A binder for this site has to cover exposed hydrophobic side chains while also accommodating the charged residues around them, which are costly to bury without a partner. The target is a CRP-like cAMP-binding protein from Arcticibacter, possibly a single domain of it, and the binder is a nanobody. The structures and binding effects described here all come from computation, and none should be taken as an experimental result.

Target sequence: MRNHPLIQKLSEFGNLSDEVIAQILDALKLIELPKEKVVLREGFTNRNIYFLETGIVRRYNISQVGHQKTTGFIPNCTFFTDLDSFERRKASNSTFNTETSCVIYSLDYFKLKALLDANSSLRELVTIVKEHYSRRYIQTKDFLATEPIEKRVKMLVDELPMVMDTCRKRDIVSYLRTNSQTYNFTLKNLLQSGKK

Starting nanobody: QVQLQESGGGLVQAGDSLRLSCAASGRTSSIDAMGWFRQAPGKEREFVAASFGGIIMRDSVKGRFTISRNNAKNTVYLQMNSLKPEDTAVYYCVALTDTDYVDIDYYADGLYWGQGTQVTVSS

Structure prediction before any mutation:
């Protein structure tokens, strides 16, 4: 029960009773997906919060001319959703796609509402979790918008090495807001410097 | 796709018991969860109890109410003991269905409500 990866992640943010843990686990649905499956599509209302146990999920938007613009990569043991769409019951701003085979747990909006209405301790914990992920999203977005390419590539190497090994370069360079030539050159220089 | 029919409401005195039933028909194999909400006059609809693997109960009714399910009849029950005047409300059955999680219209088709049954508790 407490060794479940989702519970271990939640426990980083606060304590949960065994009763609440059992209720959370009873509410989850396990979803196993192959790569290249859309989990949540831009323009539609999001019904779920998701937890990625294994794999990589990519978040992106579609530009006015139809190009995908990558806004995030979700690694193992990470919650993901379009929170505004989920909470406000409105159209999602983002598409989430599996980049590998994935093991995902989903939690429906109405099941979460029941859990929160029944458990004030869980309500407090979920508030902390939401603040944490929202703050990280804003910080990453600002970082990618303002920092030089050397720092952006270093962030990828340090924090998302699995993405470098498995995802398409076109999506990586979209995420880093650069091009393949600049990315390749910067990465080569970073790796050569690190060997010194 | 799913229709819900509540029954068992009525007028009772404080301290009495009452059992609500909700029978599901239609595409019942897709039902993931069933439960109960209630709405008192002039108030927002509020959660009472749900069954989705385990059982979740609103704190104010925990120990007094019990939810159970007969899967063969696609029926959920709410046993209400030690009823209080504040339990007076219209009780709505709810069913949550599984849809294709990659079909982003699924939330609109995923939650079904019964017509409600009145429970009135006089003191």
């Amino acid at each position: 029960m407490r060794n479940h990866p989702l519970i271990q992640k939640l426990s980083e943010f606060g304590n949960l009773s065994d009763e609440v843990i059992a209720q959370i686990l009873d509410a989850l649905k396990l979803i196993e997906l192959p790569k290249e499956k859309v989990v949540l599509r831009e323009g539609f209302t999001n019904r779920n919060i998701y937890f990625l146990e294994t794999g990589i999920v990519r978040r992106y938007n579609i530009s006015q001319v139809g190009h995908q613009k990558t806004t995030g990569f979700i690694p193992n043991c990470t919650f993901f959703t379009d929170l505004d769409s989920f909470e406000r019951r409105k159209a999602s701003n983002s598409t989430f796609n599996t980049e590998t085979s994935c093991v995902i747990y989903s939690l429906d909006y109405f099941k979460l509402k029941a859990l929160l209405d029944a458990n004030s301790s869980l309500r407090e914990l979920v508030t902390i979790v939401k603040e944490h992920y929202s703050r990280r999203y804003i910080q990453t977005k600002d970082f990618l918008a303002t920092e030089p390419i050397e720092k952006r590539v270093k962030m990828l190497v340090d924090e998302l090495p699995m993405v470098m090994d498995t995802c398409r370069k076109r999506d990586i360079v979209s995420y880093l807001r650069t091009n393949s030539q600049t990315y390749n050159f910067t990465l080569k220089n970073l790796l050569q410097s690190g060997k010194k | 796709q799913v229709q819900l029919q509540e029954s068992g409401g009525g007028l009772v005195q404080a301290g009495d018991s009452l059992r609500l039933s909700c029978a599901a028909s239609g595409r019942t194999s897709s039902i993931d969860a069933m439960g109960w909400f209630r709405q008192a006059p002039g108030k927002e609809r509020e959660f009472v109890a749900a069954s989705f693997g385990g059982i979740i109960m609103r704190d104010s009714v925990k120990g007094r109410f019990t939810i159970s399910r007969n899967n063969a009849k696609n029926t959920v029950y709410l046993q209400m003991n030690s009823l209080k005047p504040e339990d007076t409300a219209v009780y709505y059955c709810v069913a949550l269905t599984d849809t294709d999680y990659v079909d982003i219209d699924y939330y609109a088709d995923g939650l079904y409500w019964g017509q409600g049954t009145q429970v009135t508790v006089s003191s």

Residues are numbered sequentially along each chain, without an antibody numbering scheme. Mutations are always in the binder, and the residues they contact belong to the target. Each round is compared with the working design, the best so far.

Round 1 changes leucine 96 to methionine and leucine 111 to isoleucine, both in CDR3. Leu96 rests against Asp108 and Lys111, and Leu111 against Phe110. The modelled interface deteriorates. Met96 additionally reaches Phe110 and Ile111 keeps its partner, so the contacts offer no clear explanation.

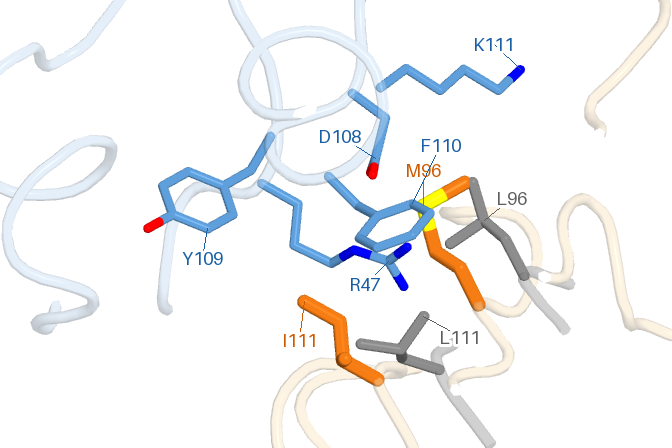
Leucine 96 to methionine and leucine 111 to isoleucine near target Asp108, Phe110 and Lys111, with old side chains gray, new ones orange and target residues blue. These views use one predicted model apiece and draw its polar contacts as dashes; the text follows the consensus of the predictions, so the two can differ.

Round 2 pairs glycine 53 to lysine in CDR2 with tyrosine 101 to leucine in CDR3. The glycine grazes Asp26, and the tyrosine lies on Ile31. Predicted affinity falls. Lys53 meets Asp26 without forming a salt bridge, while Leu101 stays on Ile31. Either added bulk at 53 or the missing aromatic ring could be responsible.

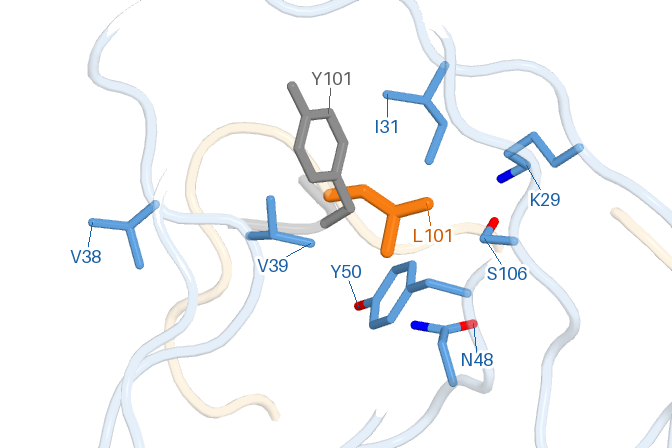
Tyrosine 101 to leucine, with target Ile31, Val38 and Val39.

Round 3 takes aspartate 59 to glutamate in CDR2, where the aspartate only brushes Ala118. The mutation is expected to enhance affinity and joins the working design. Glu59 lightly contacts Asp117, Ala118 and Ser120. Its extra methylene may bring the carboxylate closer to polar groups at this helix end.

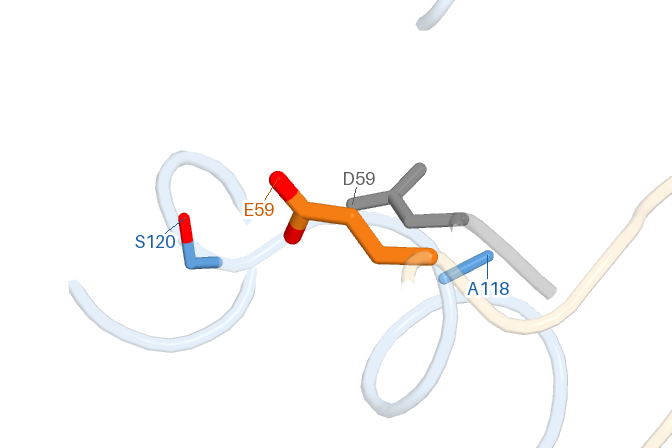
Aspartate 59 to glutamate beside target Ala118 and Ser120.

Round 4 changes isoleucine 56 to phenylalanine and methionine 57 to isoleucine in CDR2. Ile56 sits against Gln23, Ala114, Leu115 and Ala118, and Met57 skims Ala118. The pair ranks higher and is carried forward. Phe56 covers the same patch, where small alanines plausibly leave room for a ring, and Ile57 remains peripheral. The binder also shifts, bringing its Ala33, Phe37 and Phe47 onto target Phe110 while giving up salt bridges to Lys29 and Arg41. Better burial of Phe110 may outweigh those losses.

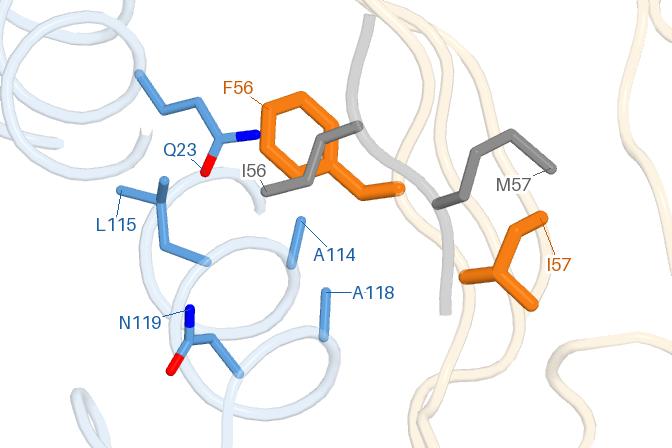
Isoleucine 56 to phenylalanine and methionine 57 to isoleucine, with target Gln23, Ala114, Leu115 and Ala118.

Round 5 combines alanine 33 to valine in CDR1 with glutamate 59 to aspartate. Ala33 touches Phe110. Glu59 by now hydrogen-bonds to the Asp117 backbone and Ser120, forms a salt bridge with Arg123, and lies along Ala118 and Asn119. Predicted affinity drops sharply. Val33 contacts Lys111 instead, and binder Phe47 also leaves Phe110. Asp59 keeps the salt bridge but loses the packing and a hydrogen bond to Ser120. Both crowding at 33 and shorter reach at 59 may contribute.

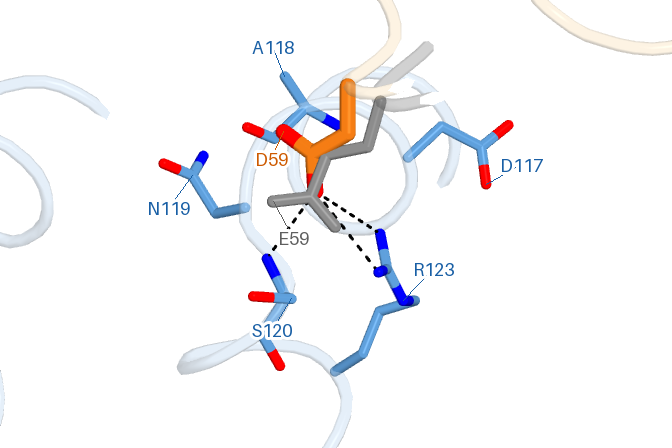
Glutamate 59 to aspartate, with target Asp117, Ser120 and Arg123.

Round 6 changes threonine 99 to histidine in CDR3, where the threonine hydrogen-bonds to Arg47. The ranking is essentially unchanged, so the working design stays. His99 finds no stable partner, suggesting that the hydrogen bond contributes little.

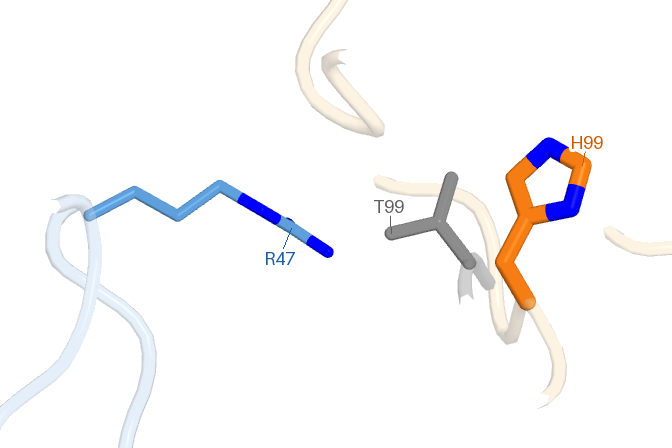
Threonine 99 to histidine near target Arg47.

Round 7 makes alanine 33 to valine together with glycine 53 to tyrosine, at positions touching Phe110 and, faintly, Asp26. The pair is predicted to destabilize the complex severely. Val33 contacts Phe110 and Lys111, and Tyr53 presses on Asp26. Both add bulk where space may be short, though this round cannot separate their effects.

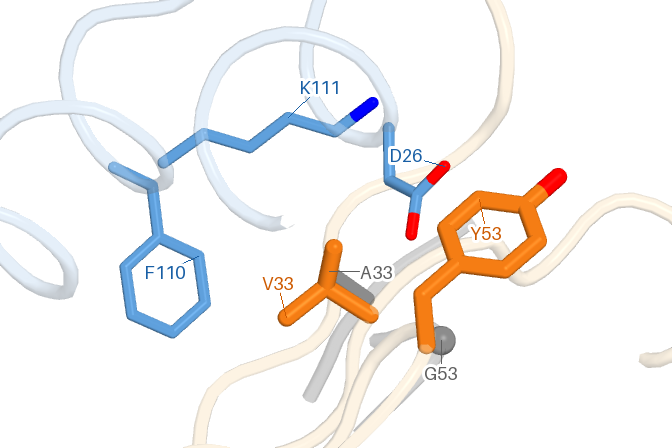
Alanine 33 to valine and glycine 53 to tyrosine, with target Asp26, Phe110 and Lys111.

Round 8 changes isoleucine 55 to glycine in CDR2 and glutamate 59 to aspartate. Ile55 has no lasting contact, whereas Glu59 engages Asp117 through Ser120 and Arg123. This design ranks lower. Gly55 likewise has no partner, Asp59 retains only glancing contacts, and binder Arg58 loses its salt bridge to Asp117. The shorter acid may reach poorly, or glycine may loosen the loop.

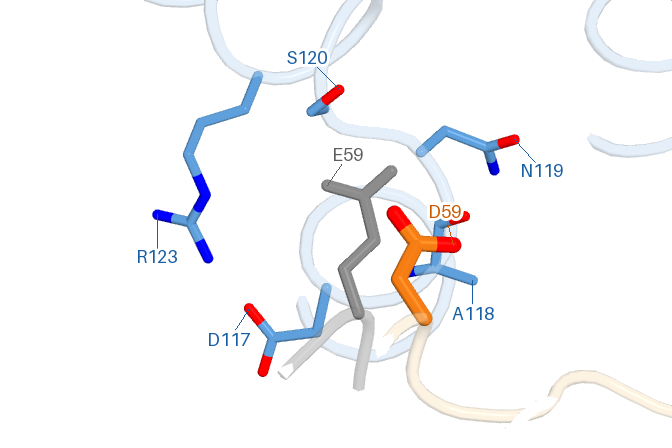
Glutamate 59 to aspartate, with target Asp117 through Ser120 and Arg123.

Round 9 joins glycine 53 to tyrosine with threonine 99 to histidine, altering the residues beside Asp26 and Arg47 respectively. The modelled interface deteriorates badly. Tyr53 lies against Asp26, and His99 just reaches Lys29. Since His99 alone is neutral, suspicion falls on the tyrosine.

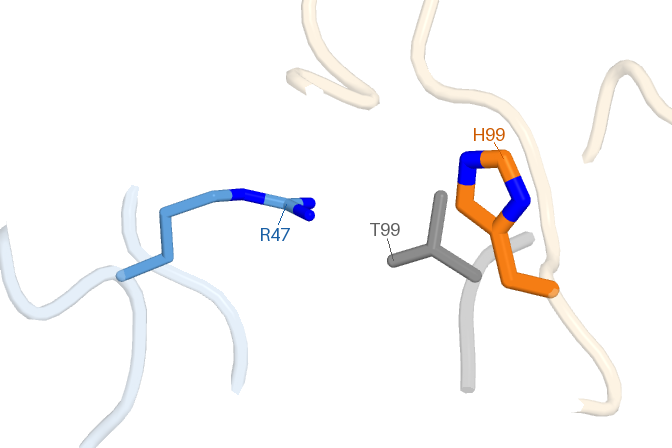
Threonine 99 to histidine, shown with target Arg47.

Round 10 makes only glycine 53 to tyrosine, next to Asp26. Predicted affinity falls steeply, so this mutation is harmful by itself. The ring meets Asp26, and binder Phe47 comes off Phe110. Lysine here also belonged to a lower-ranked design, which suggests that the position needs glycine's small size or backbone freedom.

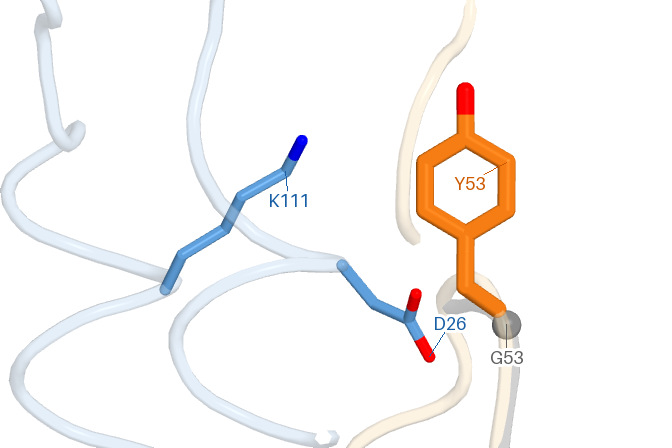
Glycine 53 to tyrosine near target Asp26 and Lys111.

Round 11 changes phenylalanine 56 to isoleucine and leucine 96 to histidine. Phe56 spans Gln23, Ala114, Leu115 and Ala118, while Leu96 touches Asp108, Phe110 and Lys111. The pair is expected to reduce affinity. His96 gains a hydrogen bond to Asp108, but Ile56 misses both alanines, and binder Glu59 loses its bonds to Asp117 and Arg123. The ring may help seat CDR2 along this helix.

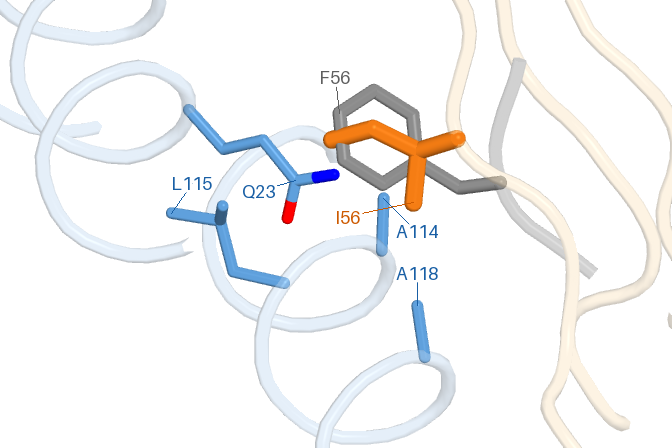
Phenylalanine 56 to isoleucine, with target Gln23, Ala114, Leu115 and Ala118.

Round 12 brings methionine 34 to isoleucine in CDR1 and phenylalanine 52 to aspartate in CDR2. Met34 hardly contacts Phe110, while Phe52 rests on Ala27, Lys111 and Ala114. The design ranks far lower. No reliable binding arrangement emerges, so new contacts cannot be read. Putting a charge on a largely nonpolar patch is a plausible cause, though Ile34 may contribute.

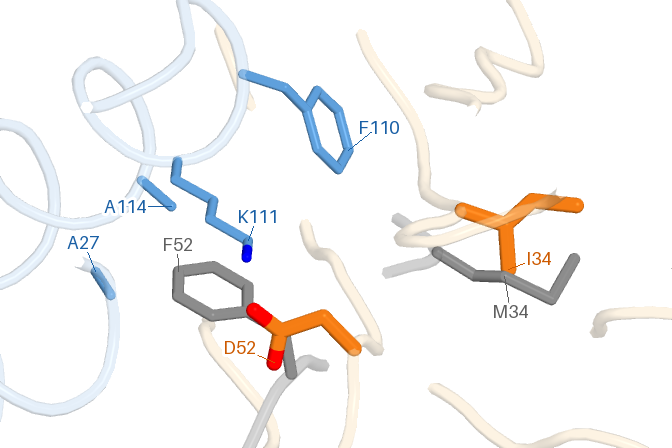
Phenylalanine 52 to aspartate and methionine 34 to isoleucine, with target Ala27, Phe110, Lys111 and Ala114.

Round 13 returns isoleucine 57 to methionine, at a position that only skirts Asp117 and Ala118. The modelled interface becomes much worse. Met57 makes the same faint contacts, which cannot explain the result, but binder Glu59 loses its salt bridge to Arg123. Branched isoleucine may act indirectly by holding the loop in shape.

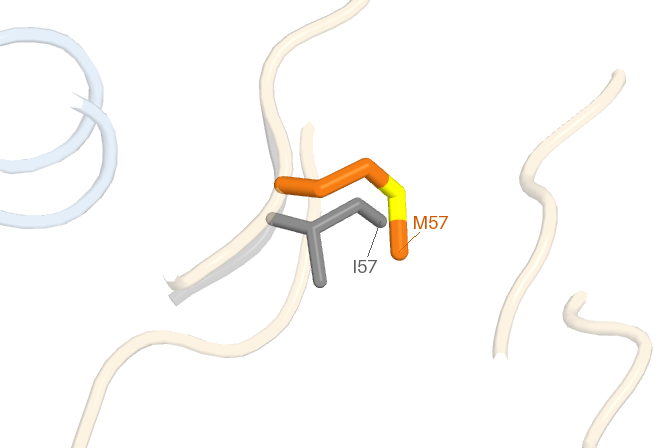
Isoleucine 57 to methionine, with no target residue close enough to draw.

Round 14 changes leucine 96 to histidine and glycine 110 to glutamate in CDR3. Leu96 contacts Asp108, Phe110 and Lys111, and Gly110 grazes Arg47. Predicted affinity rises, and both mutations enter the working design. His96 now touches only Asp108, a reasonable neighbour for a polar ring, and Glu110 pairs with Lys29. Binder Asp105 regains its salt bridge to Arg41, and binder Phe37 adds Tyr109 and Lys113. Better charge matching may explain the gain, but neither mutation is tested alone.

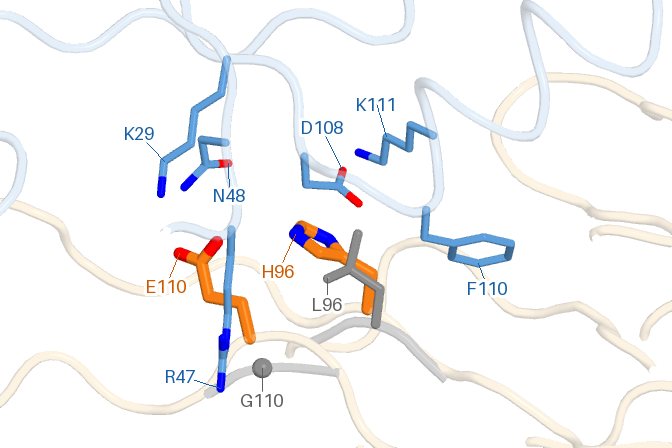
Leucine 96 to histidine and glycine 110 to glutamate, with target Lys29, Arg47 and Asp108.

Round 15 couples methionine 34 to tyrosine with tyrosine 101 to phenylalanine. Met34 is at the fringe of Phe110, while Tyr101 lies on Leu33 and hydrogen-bonds to the Val38 backbone. The mutations are predicted to destabilize the complex. Phe101 contacts Ile31, Leu33 and Val39 but lacks the hydroxyl for that bond. Tyr34 gains nothing and may disturb the binder's own packing, so either could be at fault.

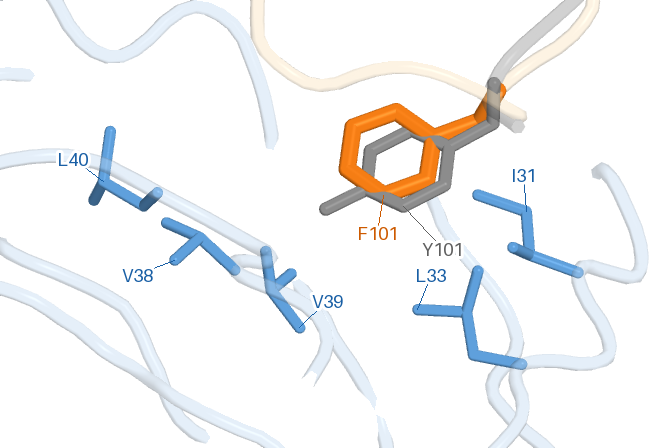
Tyrosine 101 to phenylalanine, with target Ile31, Leu33, Val38 and Val39.

Round 16 changes aspartate 105 to glutamate and glutamate 110 to alanine, whose original side chains form salt bridges with Arg41 and Lys29 respectively. Predicted affinity holds about level, and the working design is retained. Glu105 keeps Arg41 and adds Phe44, while Ala110 loses contact. Either the bridge to Lys29 is dispensable or the two effects cancel.

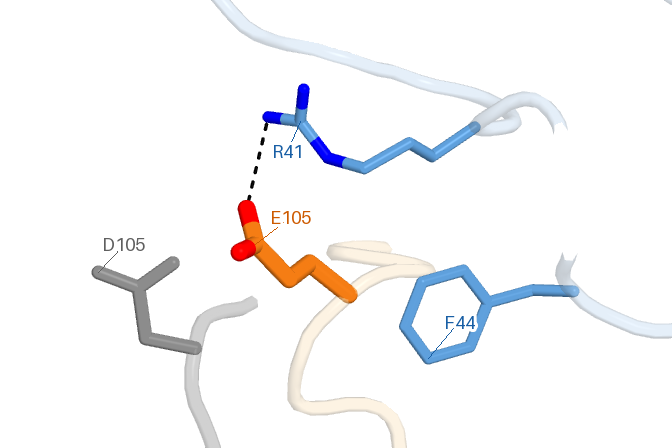
Aspartate 105 to glutamate near target Arg41 and Phe44, with the old binder laid onto the new pose.

The best design is the one from round 14, which ranks far above the start and has a confidently predicted interface. It carries Phe56, Ile57, Glu59, His96 and Glu110.

Final nanobody: QVQLQESGGGLVQAGDSLRLSCAASGRTSSIDAMGWFRQAPGKEREFVAASFGGIFIRESVKGRFTISRNNAKNTVYLQMNSLKPEDTAVYYCVAHTDTDYVDIDYYADELYWGQGTQVTVSS

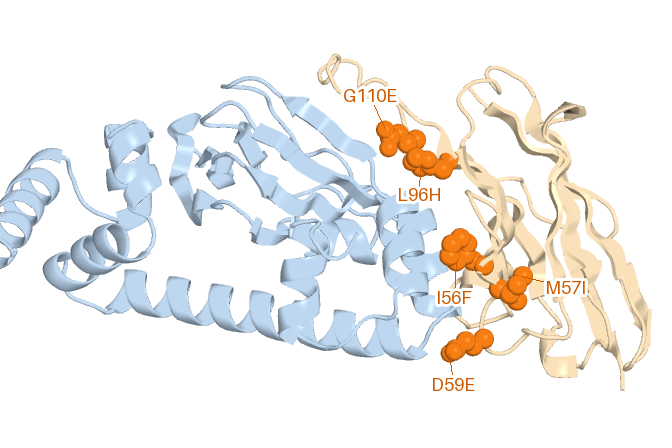
The final complex, with the target pale blue, the binder pale orange and side chains that differ from the start as orange spheres.

The predictions favor a nonpolar centre, with target Phe110 enclosed by binder Ala33, Phe37, Phe47, Ala50, Val94 and Leu111. Beside it, they favor aromatic rings at binder positions 52 and 56 over the helical surface around Ala114, supported by isoleucine at 57.

Around that centre, the preferred design has glutamate at 59 reaching Ser120 and Arg123, arginine at 58 facing Asp117, histidine at 96 beside Asp108, and tyrosine at 101 bonding to the Val38 backbone. Binder acids meet target Lys29, Arg41, Arg47 and Lys111, although positions 105 and 110 appear tolerant, as does Thr99.

The clearest things to avoid are tyrosine in place of Gly53 and methionine at 57. On evidence from paired mutations only, the predictions also disfavor valine at 33, aspartate at 52 and replacing Met34 or Tyr101.